# Fitting a nanobody to a DUF4783 protein

An exposed tyrosine sits among leucines, threonines and charged side chains on the strands of our target, a DUF4783 domain-containing protein from Bacteroidota. The binder, a nanobody, meets this surface with all three CDR loops.

Target: MKRFFLIAGLSLFLMSFTYFQDSGAIIEALKSTDVSKISSYFDDYVDLKIMEKDEVKNMGRNQAGVLLRSFFSENGVKAFEKISDRQLGNTMYVTGKLTGNNKNYNITLLLRAKDGKYQILTIRIS

Starting binder: EVQLVESGGGVVQPGGSLRLSCAASGFTLSSDILYWYRQAAGIERELIARIFRDGDTDYVDSVKGRFTISRDNSENTMYLQMNSLRAEDTGLYYCAKPNLDTVDIDDFDIWGQGTLVTVSS

Folding the sequences together gives this model.
Amino acid sequence: MKRFFLIAGLSLFLMSFTYFQDSGAIIEALKSTDVSKISSYFDDYVDLKIMEKDEVKNMGRNQAGVLLRSFFSENGVKAFEKISDRQLGNTMYVTGKLTGNNKNYNITLLLRAKDGKYQILTIRIS
Amino acid sequence: EVQLVESGGGVVQPGGSLRLSCAASGFTLSSDILYWYRQAAGIERELIARIFRDGDTDYVDSVKGRFTISRDNSENTMYLQMNSLRAEDTGLYYCAKPNLDTVDIDDFDIWGQGTLVTVSS
Repeated sequence: MKRFFLIAGLSLFLMSFTYFQDSGAIIEALKSTDVSKISSYFDDYVDLKIMEKDEVKNMGRNQAGVLLRSFFSENGVKAFEKISDRQLGNTMYVTGKLTGNNKNYNITLLLRAKDGKYQILTIRIS
Repeated sequence: EVQLVESGGGVVQPGGSLRLSCAASGFTLSSDILYWYRQAAGIERELIARIFRDGDTDYVDSVKGRFTISRDNSENTMYLQMNSLRAEDTGLYYCAKPNLDTVDIDDFDIWGQGTLVTVSS
């Protein structure tokens, strides 16, 4: 009989966890400049544009991670600073600056919260 | 050049229906996220409906169940079907898309010019 009460109590506790829309974890991942951590927030497919290269829509998350890691490594990206954001329901548009060895880069992201978890849908670096 | 042109607004009675169109040029709308906004007089624009690249949609509570967003890729056009219209739905309706080429918060969206919907009792 105690097991049923524990299951019911745990279910009520889990219900109070739902509908979390905080994008802070992604901002912290960006600040860490750890591409493995950043790419763990990718949707299964992302739209990616890096510098003057053509945008690639619906890029698989693993390939997008490889390209982002190559960019960070080749340019010595060592810092991220958020400049602005705008929330539209369960999506968030984030802009910021990446600090590299020789120059700074603008970065924009489109994020979507689904099932209490933000994912990265789009990245543009310029 | 990316452009969005709304049409289909007009005058309807409460309980009536209207279908708005948003014709896109300079991009393929099936590869983008698209919005409908509305603006009542003296009020800030409000997002009311979205369609994502995968076809998923969402709505604000005030229109959910009454409005349906869709797109026709062969016509490069997005639609908003508005049913069971109410007086509070009166306003200027805009389609929009995210502007990913800027860091300026005032330029986050690319807008059409709007189409007027009047629901008169």

Every complex here is a model, and every outcome is computed rather than measured. Numbering is sequential along each chain, without an antibody scheme. Edits are always in the binder and are made on the template, the best design so far.

## The charged rim and the central strands

Problem: In CDR2, D56 forms salt bridges with target R112 and K114, while CDR3's T102 grazes target T95 and T108. What does D56->Q + T102->Y do?

Solution: Computed binding goes down, and no reliable pose emerges. Either the lost charge or the added bulk could be responsible.

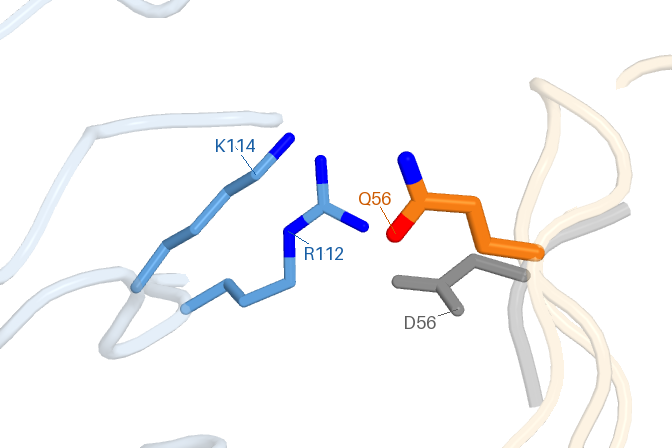
D56->Q beside target R112 and K114, with the old side chain gray, the new one orange and target residues blue. Dashes in these pictures mark polar contacts in a single prediction; the text counts only contacts that most of the models share.

Problem: In CDR3, L100 rests on target Y93, T122 and R124, and its backbone hydrogen-bonds to T108. Binder D101 and D109 pair with target R124 and R86. How does L100->I + D101->G + D109->K fare?

Solution: The mutant is predicted to be harmful, with its placement uncertain. Removing acids that face arginines is a plausible cause, though no edit is isolated.

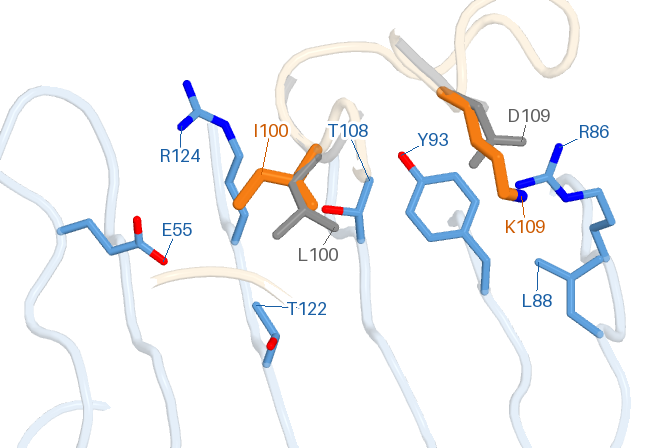
L100->I and D109->K on the earlier pose, near target R86, Y93 and R124.

Problem: Binder F52 lies against target T91 and R112, R53 pairs with target D47, and F108 covers target R86, Y93 and T95. What follows from F52->W + R53->F + F108->D?

Solution: Computed binding drops, leaving no trustworthy contacts. A larger ring, a lost salt bridge and lost aromatic packing could each contribute.

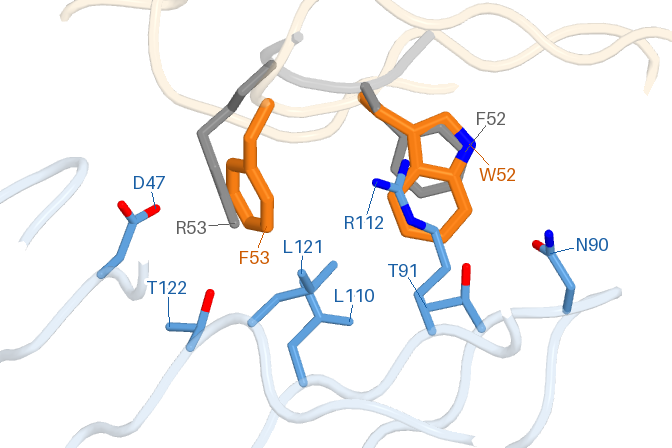
R53->F and F52->W near target D47, T91 and R112.

Problem: Binder R53 both packs against target D47 and forms a salt bridge with it. What about R53->K alone?

Solution: It is predicted to be harmless, but a tie leaves the template in place. Lysine keeps the salt bridge, which apparently suffices without the packing.

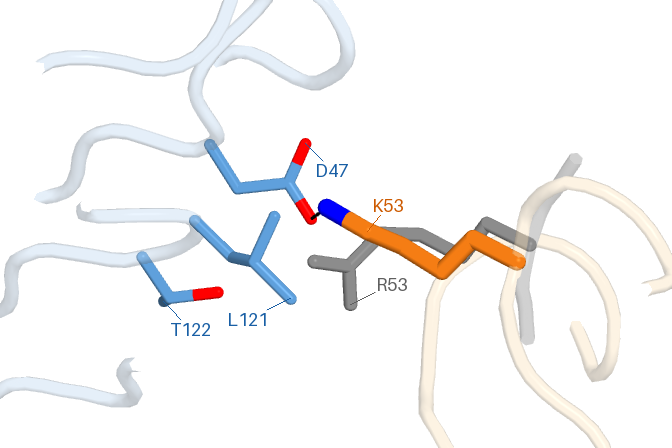
R53->K beside target D47.

Problem: In CDR2, R50 hydrogen-bonds to target N90, T91 and the L88 backbone, while D56 pairs with target R112 and K114. What happens with R50->G + D56->S?

Solution: Computed binding holds level as the pose shifts. G50 only brushes target L88, S56 hydrogen-bonds to target R112, and several CDR3 contacts disappear. New ones, including a hydrogen bond from binder Y37 to target R86, may compensate.

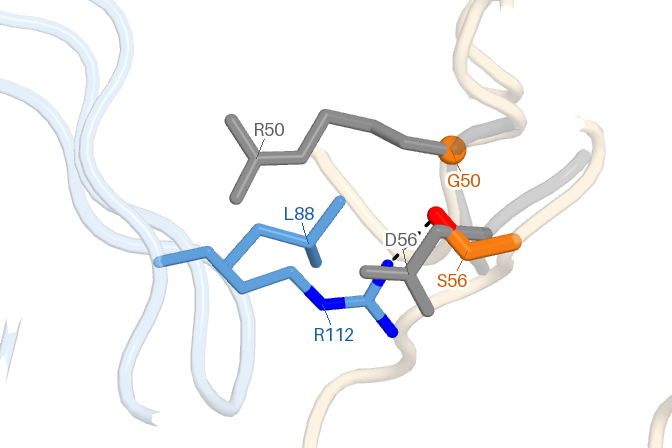
R50->G + D56->S near target L88 and R112, with the old binder laid onto the new pose.

Problem: CDR1's D32 grazes target K57, and L100 sits against target Y93, T122 and R124. How does D32->Y + L100->F compare?

Solution: The pair is predicted to be harmful and yields no dependable pose. Either new ring might crowd the interface.

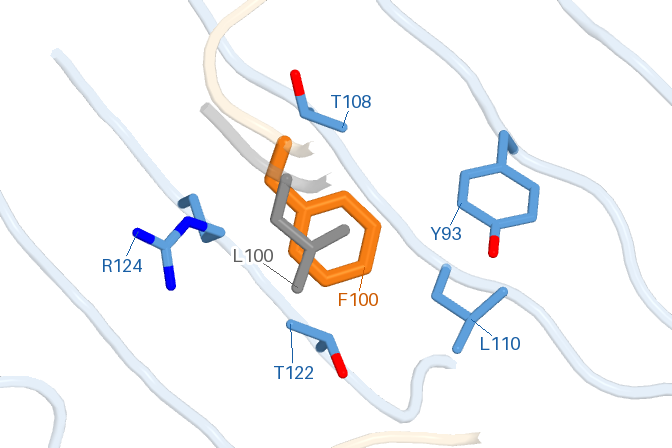
L100->F among target Y93, T122 and R124.

Problem: With the leucine facing that same patch, what does L100->N do alone?

Solution: Computed binding goes down, and the pose is uncertain. Asparagine is near leucine in size, so its strongly polar amide is the likelier trouble: burying it is costly without well-placed partners.

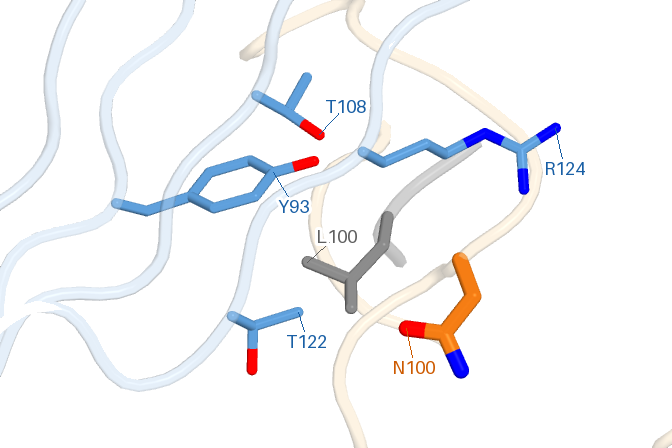
L100->N on the earlier pose, near target Y93, T122 and R124.

## Around CDR1 and CDR2

Problem: Binder F52 leans on target T91 and R112. What is the effect of F52->W by itself?

Solution: The edit is predicted to be harmful. No reliable pose shows why, but the larger indole may not fit. This edit could also account for the earlier loss that included it.

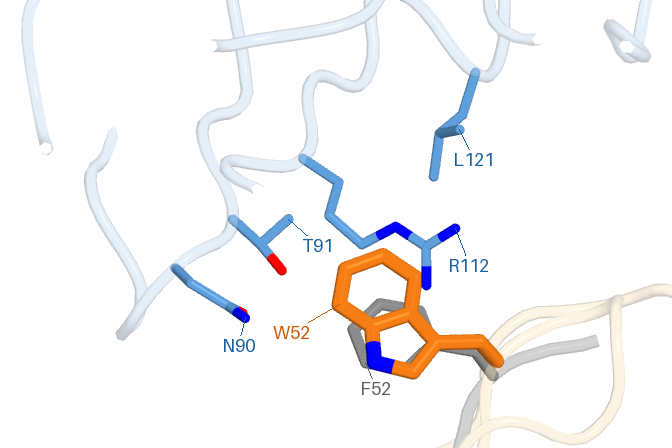
F52->W among target N90, T91, R112 and L121.

Problem: CDR1's S31 touches target K57 and hydrogen-bonds to it through the backbone. What does S31->V change?

Solution: Computed binding stays about the same. Valine still touches the lysine without the hydrogen bond, suggesting that bond matters little.

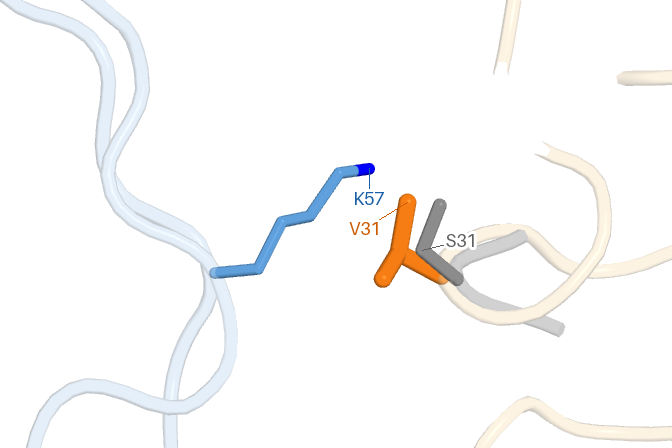
S31->V beside target K57.

Problem: Binder Y35 rests on target L88, F52 meets target T91 and R112, and D101 pairs with target R124. How does Y35->W + F52->Y + D101->Y fare?

Solution: Computed binding falls, and the binder cannot be placed confidently. All three side chains grow and an acid disappears, so crowding and lost charge are both candidates.

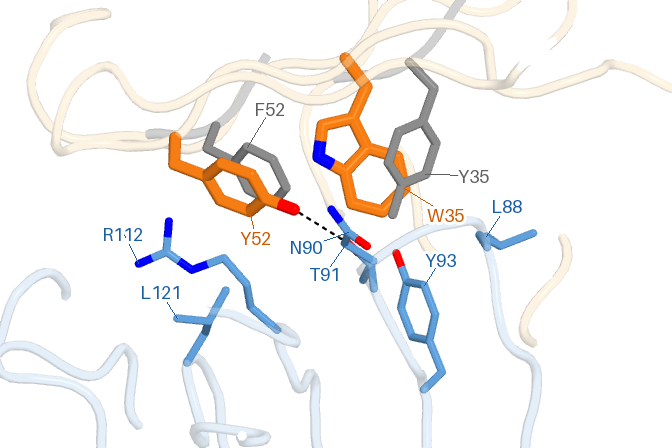
F52->Y and Y35->W near target L88, T91 and R112.

Problem: Binder R53 and D109 pair with target D47 and R86, while F108 covers target R86, Y93 and T95. What comes of R53->Q + F108->W + D109->S?

Solution: The mutant is predicted to be harmless, and the starting design remains the template. In a shifted pose, Q53 meets target K57 and N58, W108 meets target L88 and Y93, and S109 has no steady partner. Repacking may offset the lost salt bridges.

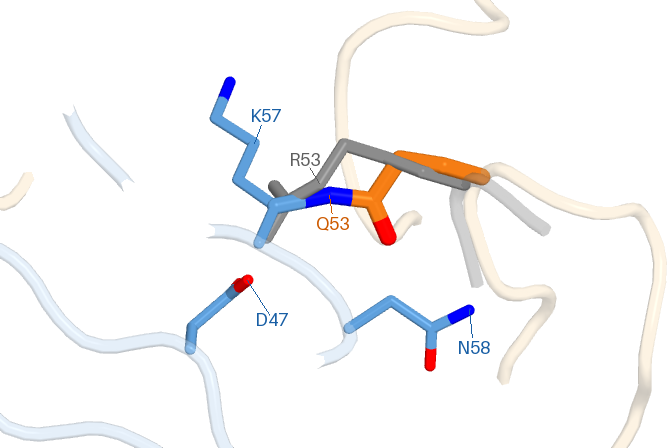
R53->Q near target D47, K57 and N58, with the old binder laid onto the new pose.

## CDR3 on the strands

Problem: Binder L100 contacts target Y93, T122 and R124, with a backbone hydrogen bond to T108. What does L100->T do?

Solution: Computed binding goes up, and this mutant becomes the template. T100 packs against target T108, T122 and R124, hydrogen-bonding to that arginine through both backbone and side chain. Elsewhere, binder P98 gains contact with target L110. Threonine's methyl and hydroxyl may combine packing and bonding in a way asparagine cannot.

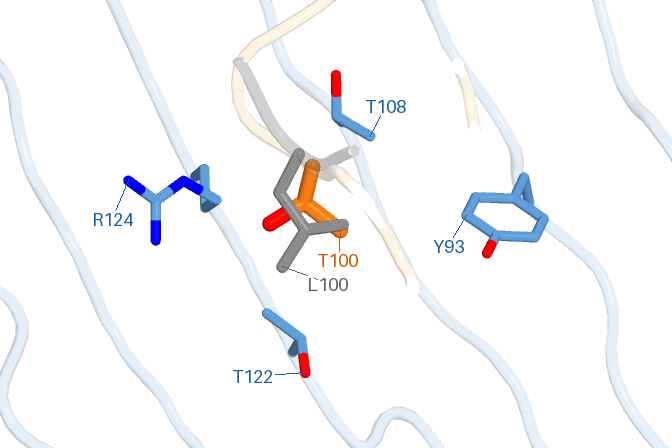
L100->T among target Y93, T108, T122 and R124.

Problem: Binder P98 lies on target Y93 and L110, and T100 hydrogen-bonds to target R124. What about P98->L + T100->P?

Solution: Computed binding goes down sharply, with no credible pose. Proline at 100 has neither a hydroxyl nor a backbone NH, and relocating a proline probably reshapes the loop.

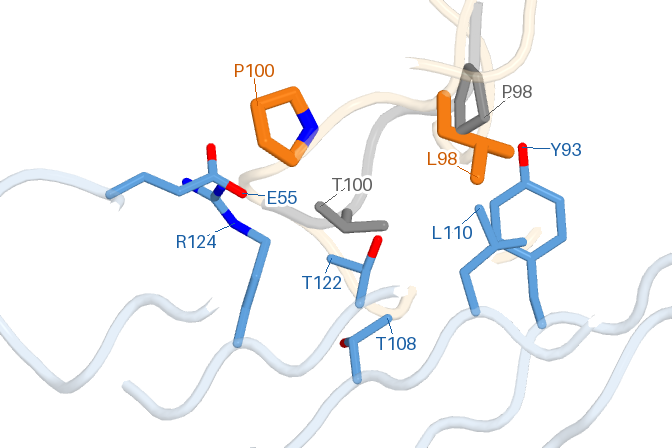
T100->P and P98->L on the earlier pose, near target Y93, L110 and R124.

## The target's N90 loop and the rim

Problem: Binder T28 has no steady partner, R50 touches target G89 and N90 and bonds to the L88 backbone, and T100 bonds to target R124. How does T28->I + R50->W + T100->L compare?

Solution: It is predicted to be helpful, and all three edits enter the template. W50 lies against target G89 and N90 and hydrogen-bonds to N90, L100 returns to its original patch, and I28 stays unengaged. An indole lying on a glycine-containing loop is the likeliest benefit, though no mutant isolates it.

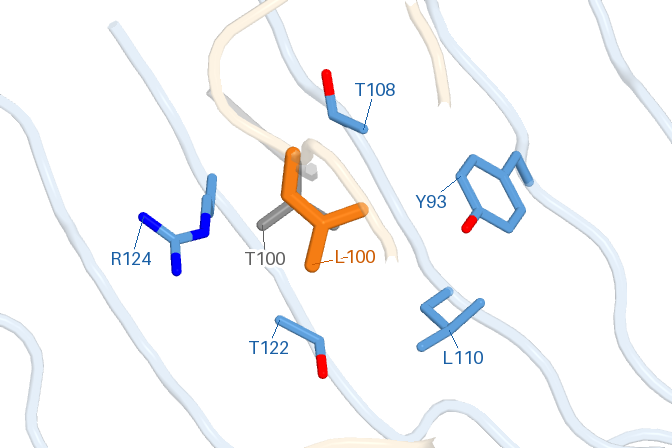
T100->L among target Y93, T122 and R124.

Problem: Binder R53 now pairs with target D47 and bonds to the target's L121 backbone. What does R53->K do here?

Solution: Computed binding is essentially unchanged, so R53 stays. Lysine keeps the salt bridge and hydrogen-bonds to target N58, suggesting that either cation serves.

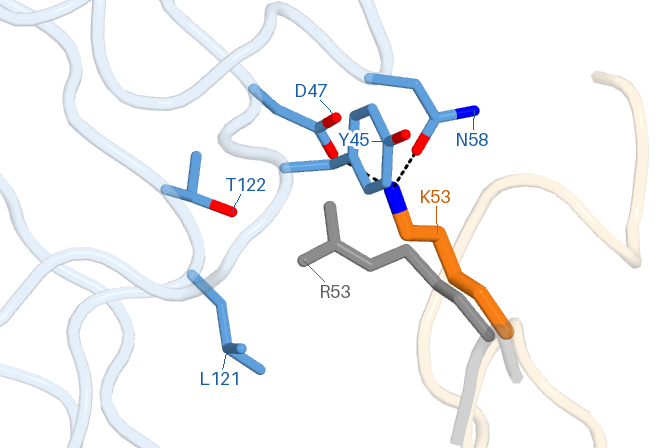
R53->K near target D47, N58 and L121.

Problem: CDR2's D58 hydrogen-bonds to target N90, and D109 pairs with target R86. What results from D58->S + D109->E?

Solution: Computed binding rises, and both edits are kept. S58 only grazes target N90, while E109 retains the salt bridge and adds packing and a hydrogen bond with target Y93. Binder I105 also reaches that tyrosine. Glutamate's longer reach may explain the gain, although the serine could contribute.

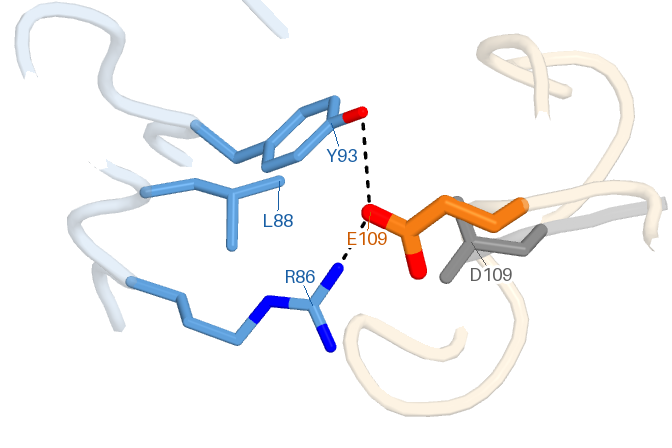
D109->E near target R86, L88 and Y93.

## The whole interface

The best design carries T28->I + R50->W + D58->S + D109->E. Its computed binding is far above that of the start, and its modelled interface is moderately confident.

Final binder: EVQLVESGGGVVQPGGSLRLSCAASGFILSSDILYWYRQAAGIERELIAWIFRDGDTSYVDSVKGRFTISRDNSENTMYLQMNSLRAEDTGLYYCAKPNLDTVDIDDFEIWGQGTLVTVSS

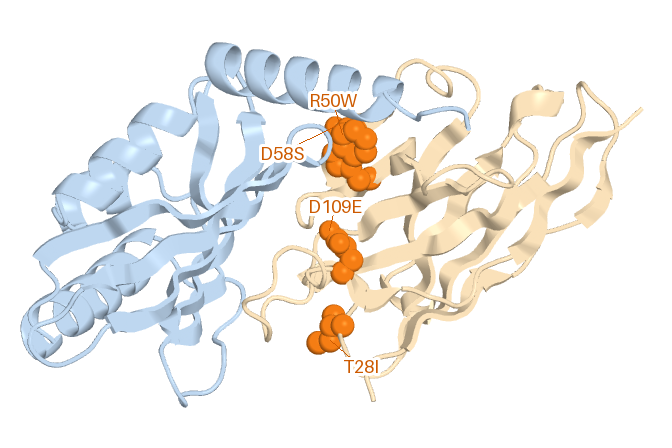
The final complex, with the target pale blue, the binder pale orange and side chains that differ from the start as orange spheres.

The predictions favor a packed center bordered by complementary charges. Binder L100, I105 and F108 gather around target Y93, Y35 covers target L88, and W50 and F52 meet the target's N90 loop. Acids at binder 54, 56, 101 and 109 face target arginines, with glutamate at 109 also reaching the tyrosine. Position 53 accepts arginine or lysine opposite target D47. Position 100 takes leucine or threonine; threonine wins their direct comparison but is untested alongside W50.

The predictions disfavor tryptophan at 52 and asparagine at 100. Less certainly, since these edits come only in combinations, they argue against adding several bulky rings, stripping both 101 and 109 of their acids, or moving the CDR3 proline.